# Engineering an Antibody Fv Against CbiX

The target was the cobalamin biosynthesis protein CbiX from Gammaproteobacteria.

Target sequence: MNILLLIAHGSRREESNLEIESLVKKITSLNNEEFDSVIHGFLEFASPNIEEAIQKCSDMGASSVTILPYFLSAGVHITRDIPEEISKAYAKNPNLKIKIANYFGSRDEIAEILIKTALDIK

Starting Fv, with heavy (HC) and light (LC) chains each numbered sequentially: VH: EVQLVESGGGLVQPGRSLRLSCTASGFTFSDYSMSWVRQAPGKGLEWVAEIKYRTRRYHTEYAESVKGRFTISRDDSKSIVYLQMNSLRTEDTALYYCTRKDIWYRVGLDIVAQYYDVWGKGTTVTVSS VL: DIQMTQSPSSVSASVGDRVTITCRASQSISKMLNWYQQKPGKAPKLLIYAASSLQSGVPSRFSGSGSGTDFTLTISSLQPEDFASYFCQQQFSKPWTFGGGTKVEME

Structure prediction before any mutation:
Amino acid sequence: MNILLLIAHGSRREESNLEIESLVKKITSLNNEEFDSVIHGFLEFASPNIEEAIQKCSDMGASSVTILPYFLSAGVHITRDIPEEISKAYAKNPNLKIKIANYFGSRDEIAEILIKTALDIK
Amino acid sequence: EVQLVESGGGLVQPGRSLRLSCTASGFTFSDYSMSWVRQAPGKGLEWVAEIKYRTRRYHTEYAESVKGRFTISRDDSKSIVYLQMNSLRTEDTALYYCTRKDIWYRVGLDIVAQYYDVWGKGTTVTVSS
Amino acid sequence: DIQMTQSPSSVSASVGDRVTITCRASQSISKMLNWYQQKPGKAPKLLIYAASSLQSGVPSRFSGSGSGTDFTLTISSLQPEDFASYFCQQQFSKPWTFGGGTKVEME
Repeated sequence: MNILLLIAHGSRREESNLEIESLVKKITSLNNEEFDSVIHGFLEFASPNIEEAIQKCSDMGASSVTILPYFLSAGVHITRDIPEEISKAYAKNPNLKIKIANYFGSRDEIAEILIKTALDIK
Repeated sequence: EVQLVESGGGLVQPGRSLRLSCTASGFTFSDYSMSWVRQAPGKGLEWVAEIKYRTRRYHTEYAESVKGRFTISRDDSKSIVYLQMNSLRTEDTALYYCTRKDIWYRVGLDIVAQYYDVWGKGTTVTVSS
Repeated sequence: DIQMTQSPSSVSASVGDRVTITCRASQSISKMLNWYQQKPGKAPKLLIYAASSLQSGVPSRFSGSGSGTDFTLTISSLQPEDFASYFCQQQFSKPWTFGGGTKVEME
């Protein structure tokens, strides 16, 4: 069982966290053959946190989890915080294969998306 | 130039206190976990304490042998990490190193590594009657 | 606590020799094993992280291998500056434990 775990920063504003939940529902509705389930987690300020989300993957019987950081830039959260949480989770779940994908903002397509987004202000 | 410089060591009697300081320079101190590692004369290395950084809420961890007696703290505005050592015992006699903890991973791999990439030269603590 | 057992505790060797040091963990630590070098009167220096990754500035004669419980540090051709003590360390789970060390000394 292969799970895609979308990790966002999290917010004290519930509306922001609900956007992430809505995004996961949209991803889940896509036709893909690589992931059996898509779930989310938050680095700070909201549940589930990363540890809880990975534990949920383990409880669901996952053999593999791909972590996708939903971040625009490679700050401390990408370079330190998320890897540290994964290291802790790996120690607790030694039979779970956990992989880290590139953070979302690292894609070349972002530049084009930004231009289109800026022009779509009507 | 990345540097860690420890100070505050000395000779003290059992039961007394000492405060060690470690001044960091040449890197963004507030982004790193910091640790103290000690080495008794003629002995190996022993991890003592660790303090995380702001986004990890400055969480602290201690070796069981010092828990309740030692307190690690940091001042990010001064780039200093401290070790307050209370109720010192003769077995606390050692050279105390300040260390910076770094983390490494590669996309697609299931390995996350952590290690001490920067060490100070240490400060000597001697606890004897 | 994860115990780290190093062997041998010391080795006598000559310049040019191949030196092999082993480190065994009391439970699997994946590849989360580091090697440090310590010369007399000096602070430890990181050589290898993640079992086999060479730290920047470390000569290529140093190599590491292993996964799980058994790890090896190899010096392919010993140089005069390599006479030192070597320590392994796990950072898989707290407390972060070190091996007892291996002293490499001149024959």

All structures and binding changes described here came from a computational assessment of predicted interfaces, not from measurement.

## Design 1

With HC Asp31Glu, Asp110Phe and Val112Trp, predicted affinity decreased. Originally, HC Asp31 touched target Val76 and made a backbone hydrogen bond to target Arg80, HC Asp110 only grazed the surface, and HC Val112 rested against target Pro83 and Ser87. The mutant could not be placed reliably. Two large aromatics may have crowded CDR-H3, but no individual mutation could be blamed. The starting Fv remained the incumbent, the best design so far.

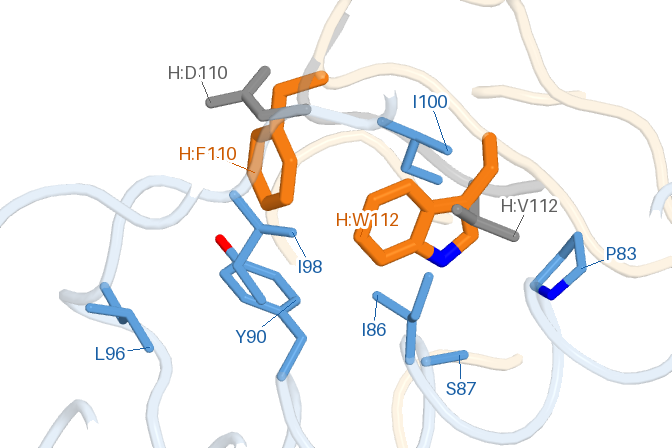
HC Val112Trp and Asp110Phe near target Pro83, Ser87 and Tyr90, with old side chains gray, new ones orange and target residues blue. Only one of the repeated predictions is pictured each time, with dashes for its possible hydrogen bonds; some don't hold up in repeat predictions, and the text doesn't count them.

## Design 2

HC Lys52Arg and Asp102Glu came out ahead in the prediction. In CDR-H2, Lys52 had formed a salt bridge with target Glu84. Arginine, with its broader charged group, reached both Glu84 and Glu85, although it approached the positive target Lys88. HC Glu102 preserved the aspartate's salt bridge to target Arg80.

Elsewhere, HC Lys101 and Val112 gained backbone hydrogen bonds and HC Glu50 escaped a close approach to the like-charged target Glu84, while HC Tyr32 lost its hydrogen bond to target Arg80. Better charge pairing plausibly explained the gain, and both mutations were carried forward.

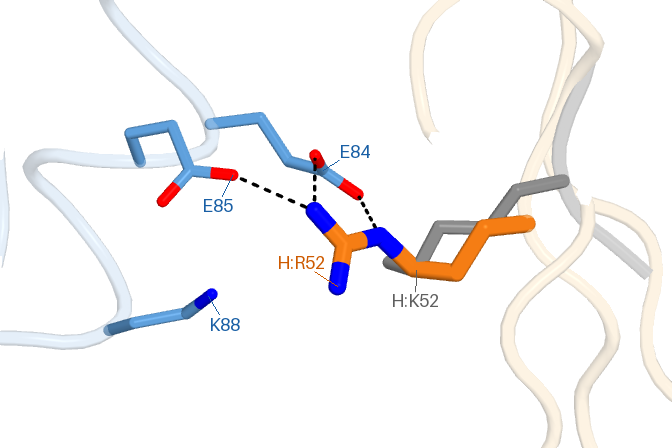
HC Lys52Arg beside target Glu84, Glu85 and Lys88.

## Design 3

HC Arg57Val and Val107Tyr made the modelled interaction much weaker. In the incumbent, HC Arg57 paired with target Glu44, and HC Val107 lay against target Ala101 and Asn102. No dependable binding geometry emerged for the mutant. Valine could not supply the salt bridge, and tyrosine may have been too large for its site. Neither was kept.

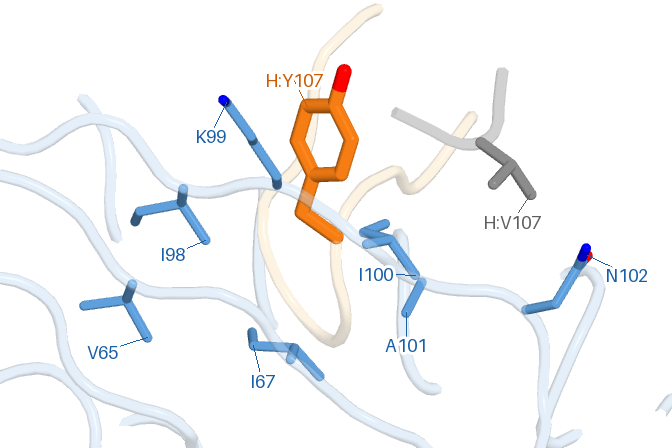
HC Val107Tyr laid onto the incumbent's pose, near target Ile100, Ala101 and Asn102.

## Design 4

Combining HC Leu109Glu and Val112Ile with LC Ser30Asn increased predicted affinity. HC Val112 had contacted target Pro83, Ser87 and Tyr90. Isoleucine kept Pro83 and exchanged the others, including a backbone hydrogen bond to Tyr90, for target Ile86 and Ile100. Its extra carbon may have helped it reach this hydrophobic patch between helix and strand.

HC Glu109, like the leucine before it, only brushed target Ile98 and Lys99, and LC Asn30 made no lasting contact. HC Tyr32 regained its hydrogen bond to target Arg80, while HC Lys101 lost its own. All three mutations entered the incumbent.

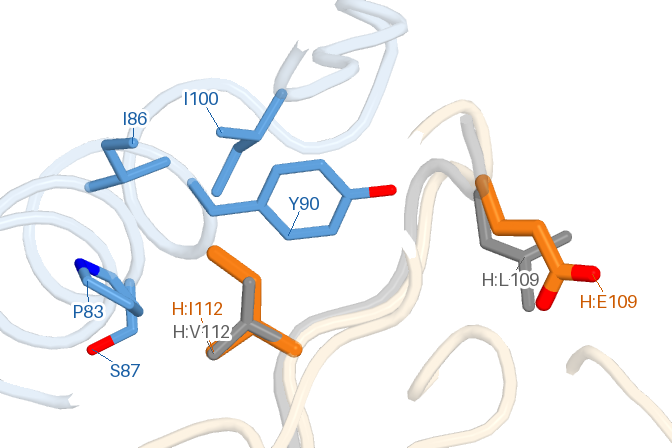
HC Val112Ile and Leu109Glu with target Pro83, Ile86, Tyr90 and Ile100.

## Design 5

HC Val107Pro and Asp110Glu, together with LC Lys94Leu, left predicted affinity essentially unchanged. HC Pro107 retained contact with target Asn102 but gave up Ala101. The longer HC Glu110 settled against target Lys97 and Lys99, which aspartate had only skimmed. Neither residue at LC position 94 engaged the target steadily, and LC Phe92 lost contact with target Tyr90. Gains and losses may have cancelled, and the incumbent stayed.

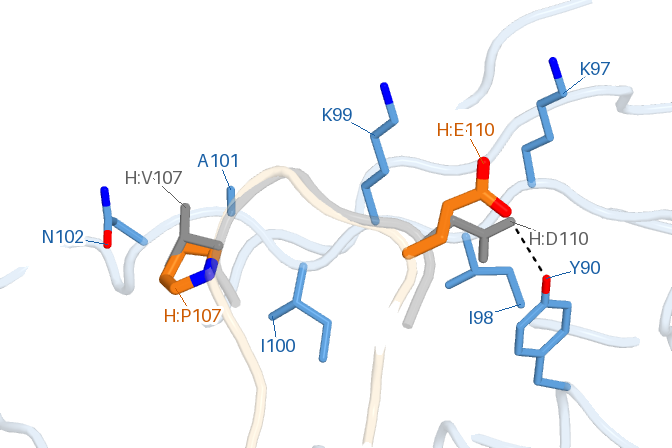
HC Asp110Glu and Val107Pro along target Lys97, Lys99, Ala101 and Asn102.

## Design 6

The design carrying HC Val107His, Gly108Trp and Asp110Trp was predicted to bind worse. Yet HC His107 added a hydrogen bond to target Asn102, and HC Trp108 kept glycine's backbone hydrogen bond with target Ile100 while also touching Ala101. HC Trp110 replaced glancing contacts with packing against target Tyr90 and Ile98 and a hydrogen bond to Tyr90. These richer contacts did not explain the decline; loop strain or the lost negative charge might have contributed. The mutations were dropped.

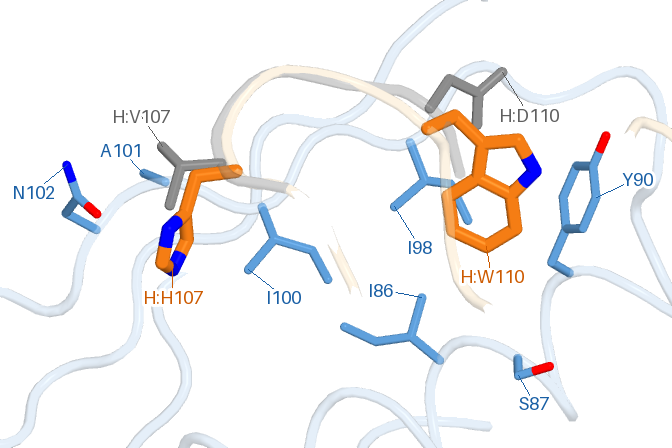
HC Asp110Trp and Val107His near target Tyr90, Ile98, Ile100 and Asn102.

## Design 7

HC Tyr32Phe, Ser33Thr and Arg57Leu finished about level with the incumbent in the prediction. Lacking a hydroxyl, HC Phe32 lost the hydrogen bond to target Arg80 but still lay against it. HC Thr33, like serine, hardly reached target Glu84, and HC Leu57 gave up the salt bridge to target Glu44. Both lost interactions therefore seemed dispensable here, casting more suspicion on HC Tyr107 in Design 3. The incumbent was retained.

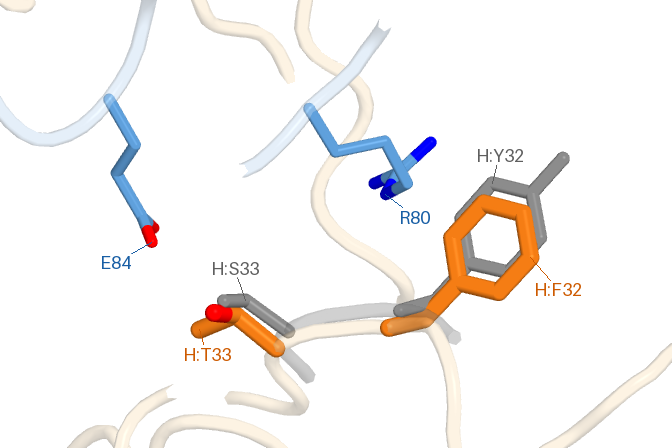
HC Tyr32Phe and Ser33Thr beside target Arg80 and Glu84.

## Design 8

With HC Tyr53Ser, Val107Pro and Asp110Glu, the modelled interaction became much stronger. HC Tyr53 had leaned on target Arg80 and Glu84 and hydrogen-bonded to Asp81 and Glu84, whereas serine merely grazed Asp81. As in Design 5, HC Pro107 touched target Asn102, and HC Glu110 met the oppositely charged target Lys97 and Lys99. HC Arg56 lost a salt bridge to target Asp81.

That comparison pointed toward HC Ser53 without isolating it, because Design 5 also carried LC Lys94Leu. A smaller side chain may have let CDR-H2 sit more comfortably, but the contacts alone did not account for so large a gain. This design became the incumbent.

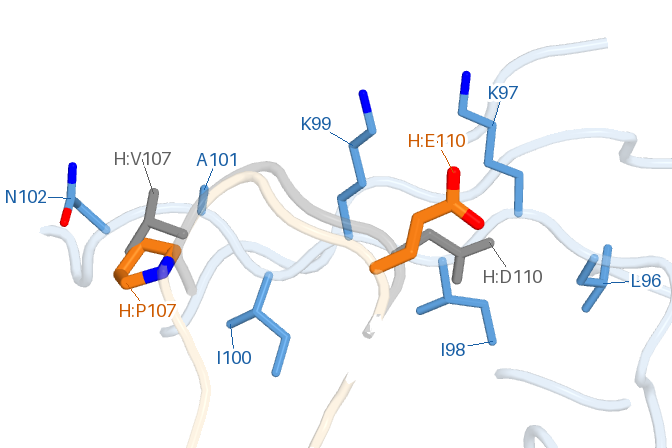
HC Asp110Glu and Val107Pro with target Lys97, Lys99 and Asn102.

## Design 9

HC Asp31Glu, Arg52Lys and Arg56Tyr were computed to be strongly unfavorable. In the incumbent, HC Asp31 touched target Val76, and HC Arg52 bridged target Glu84 and Glu85. HC Arg56 lay along target Leu43 and Asp81 while pairing with Glu85. The mutant's placement was uncertain, but changing both arginines probably spoiled the match to this acidic helix face. The set was discarded.

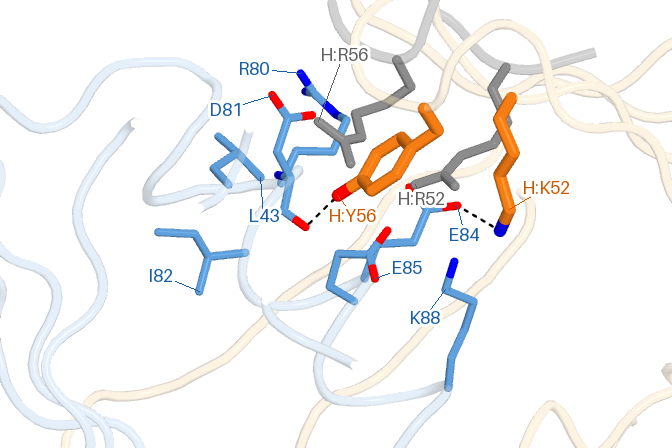
HC Arg56Tyr and Arg52Lys near target Leu43, Asp81, Glu84 and Glu85.

## Design 10

After HC Asp31Thr and Arg52Lys, predicted affinity decreased sharply. HC Thr31 maintained the contact with target Val76. HC Lys52 still paired with target Glu84 but no longer with Glu85, and HC Arg56 replaced HC Lys101 as another partner of Glu84. Read alongside Design 2, this suggested that arginine's wider reach mattered, although removing the charge at HC position 31 could also have hurt. Neither mutation was adopted.

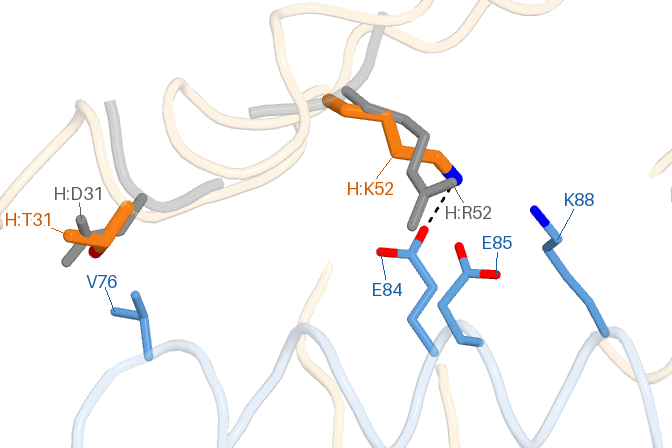
HC Arg52Lys and Asp31Thr with target Val76, Glu84, Glu85 and Lys88.

## Design 11

HC Tyr32Phe and Tyr105Ile came out far behind in the prediction. HC Phe32 stayed against target Arg80. HC Ile105 preserved the packing with target Pro83 and Ile100 but could not reproduce tyrosine's hydrogen bond to the backbone of target Ile78. HC Glu110 also lost contact with target Lys99. Since HC Phe32 had appeared tolerable in Design 7, the loss of HC Tyr105 was the likelier cause. The incumbent stood.

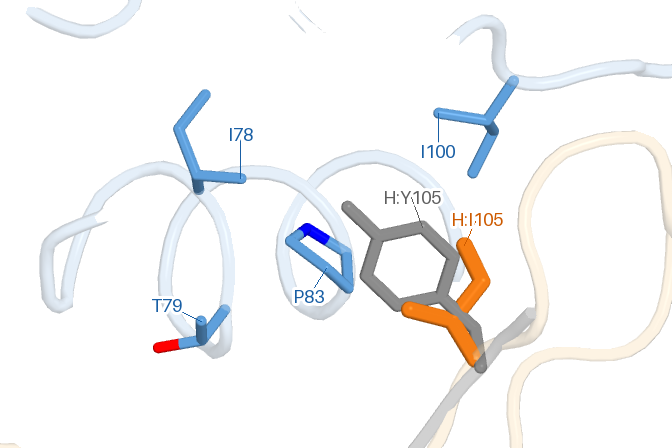
HC Tyr105Ile among target Ile78, Thr79, Pro83 and Ile100.

## Design 12

An Fv with HC Tyr32Gln, HC Gly108Asn and LC Met32Trp was predicted to bind much worse. HC Gln32 traded ring packing against target Arg80 for a hydrogen bond. HC Asn108 kept the backbone bond with target Ile100, and LC Trp32 touched target Tyr90 as methionine had. However, HC Glu110 left target Lys99, and LC Asn30 lost a hydrogen bond that it made to target Tyr90 in the incumbent.

These modest shifts explained the drop only partly. As in Design 6, the loop may have needed glycine's backbone freedom. Nothing was carried forward.

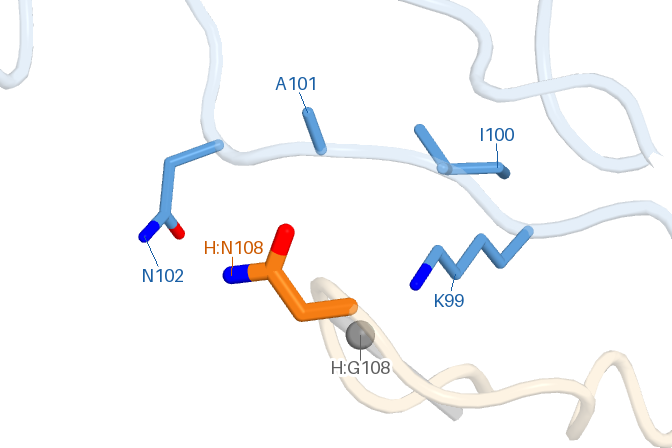
HC Gly108Asn beside target Lys99, Ile100, Ala101 and Asn102.

## Design 13

HC Arg56Tyr, Tyr105Val and Ile112Gln greatly weakened the modelled interaction. With no trustworthy mutant complex, reasons could only be inferred from the incumbent. HC Tyr56 lacked the charge that paired with target Glu85, and HC Val105 lacked the hydroxyl for bonding to target Ile78. HC Gln112 put a polar amide where isoleucine had met the nonpolar target Pro83, Ile86 and Ile100. All three were rejected.

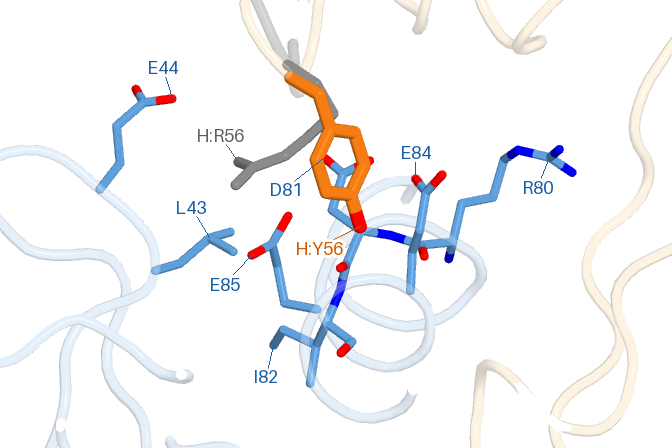
HC Arg56Tyr laid onto the incumbent's pose, near target Leu43, Asp81 and Glu85.

## Design 14

The combination of HC Arg56Val, Glu110Met and Gln114Asn was computed to be highly unfavorable, and its binding mode was unresolved. HC Gln114 had only skirted target Glu84 and Ser87, so the charge losses were more plausible causes: HC Arg56 had paired with target Glu85, and HC Glu110 had rested against target Lys97 and Lys99. The incumbent was unchanged.

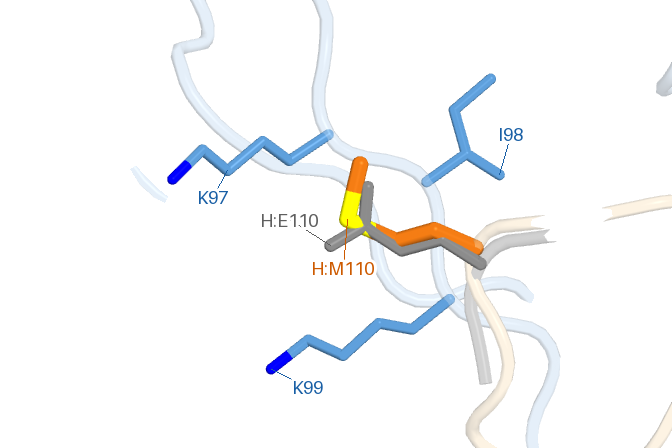
HC Glu110Met beside target Lys97, Ile98 and Lys99.

## Design 15

HC Glu109Lys with LC Asn30Ser and Ser93Lys produced a large decrease in predicted affinity. HC Glu109 had been loosely associated with target Ile98 and Lys99, LC Asn30 had hydrogen-bonded to target Tyr90, and LC Ser93 had just reached target Ala91. The prediction settled on no convincing arrangement. Added positive charge near the target's lysines, or a serine too short to reach Tyr90, might have been responsible. These mutations were set aside.

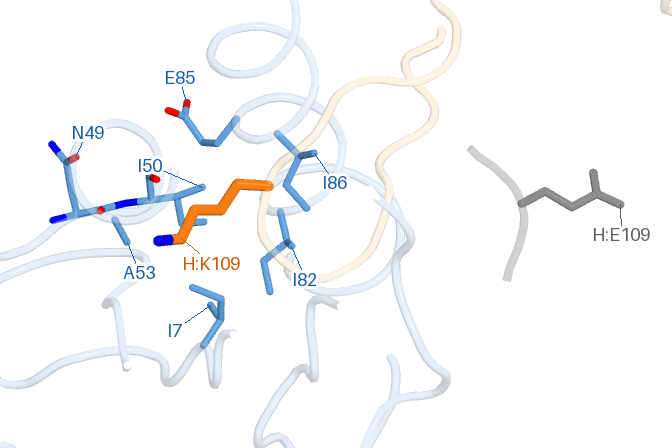
HC Glu109Lys laid onto the incumbent's pose, with target Ile50, Ile82, Glu85 and Ile86.

## The final design and the target's preferences

Design 8 was the best overall, with a confidently modelled interface and much higher predicted affinity than the starting Fv. It carried HC Lys52Arg, Tyr53Ser, Asp102Glu, Val107Pro, Leu109Glu, Asp110Glu and Val112Ile, plus LC Ser30Asn.

Final sequence: VH: EVQLVESGGGLVQPGRSLRLSCTASGFTFSDYSMSWVRQAPGKGLEWVAEIRSRTRRYHTEYAESVKGRFTISRDDSKSIVYLQMNSLRTEDTALYYCTRKEIWYRPGEEIIAQYYDVWGKGTTVTVSS VL: DIQMTQSPSSVSASVGDRVTITCRASQSINKMLNWYQQKPGKAPKLLIYAASSLQSGVPSRFSGSGSGTDFTLTISSLQPEDFASYFCQQQFSKPWTFGGGTKVEME

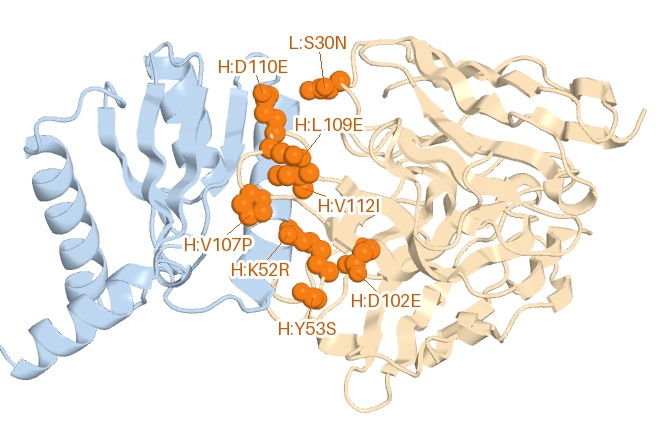
The final complex, with the target pale blue, the binder pale orange and side chains that differ from the start as orange spheres.

Because mutations always came in groups, preferences at single positions remained inferences. The predictions favored complementary charges: arginines at HC 52 and 56 facing target Glu84 and Glu85, an acid at HC 102 for target Arg80, and glutamates at HC 109 and 110 near the strand bearing target Lys97 and Lys99. Around target Pro83 and Ile100, they favored hydrophobic packing by HC Ile112 and Tyr105, alongside the unchanged HC Ile103, with the tyrosine also bonding to the target backbone. Compact residues suited HC 53, 107 and 108, as serine, proline and glycine, while LC Asn30, Met32 and Phe92 gathered around target Tyr90.

The predictions disfavored combinations that replaced HC Arg52, Arg56 or Tyr105, put aromatic bulk at HC 107, 108, 110 or 112, made HC 112 polar, or reversed the charge at HC 109.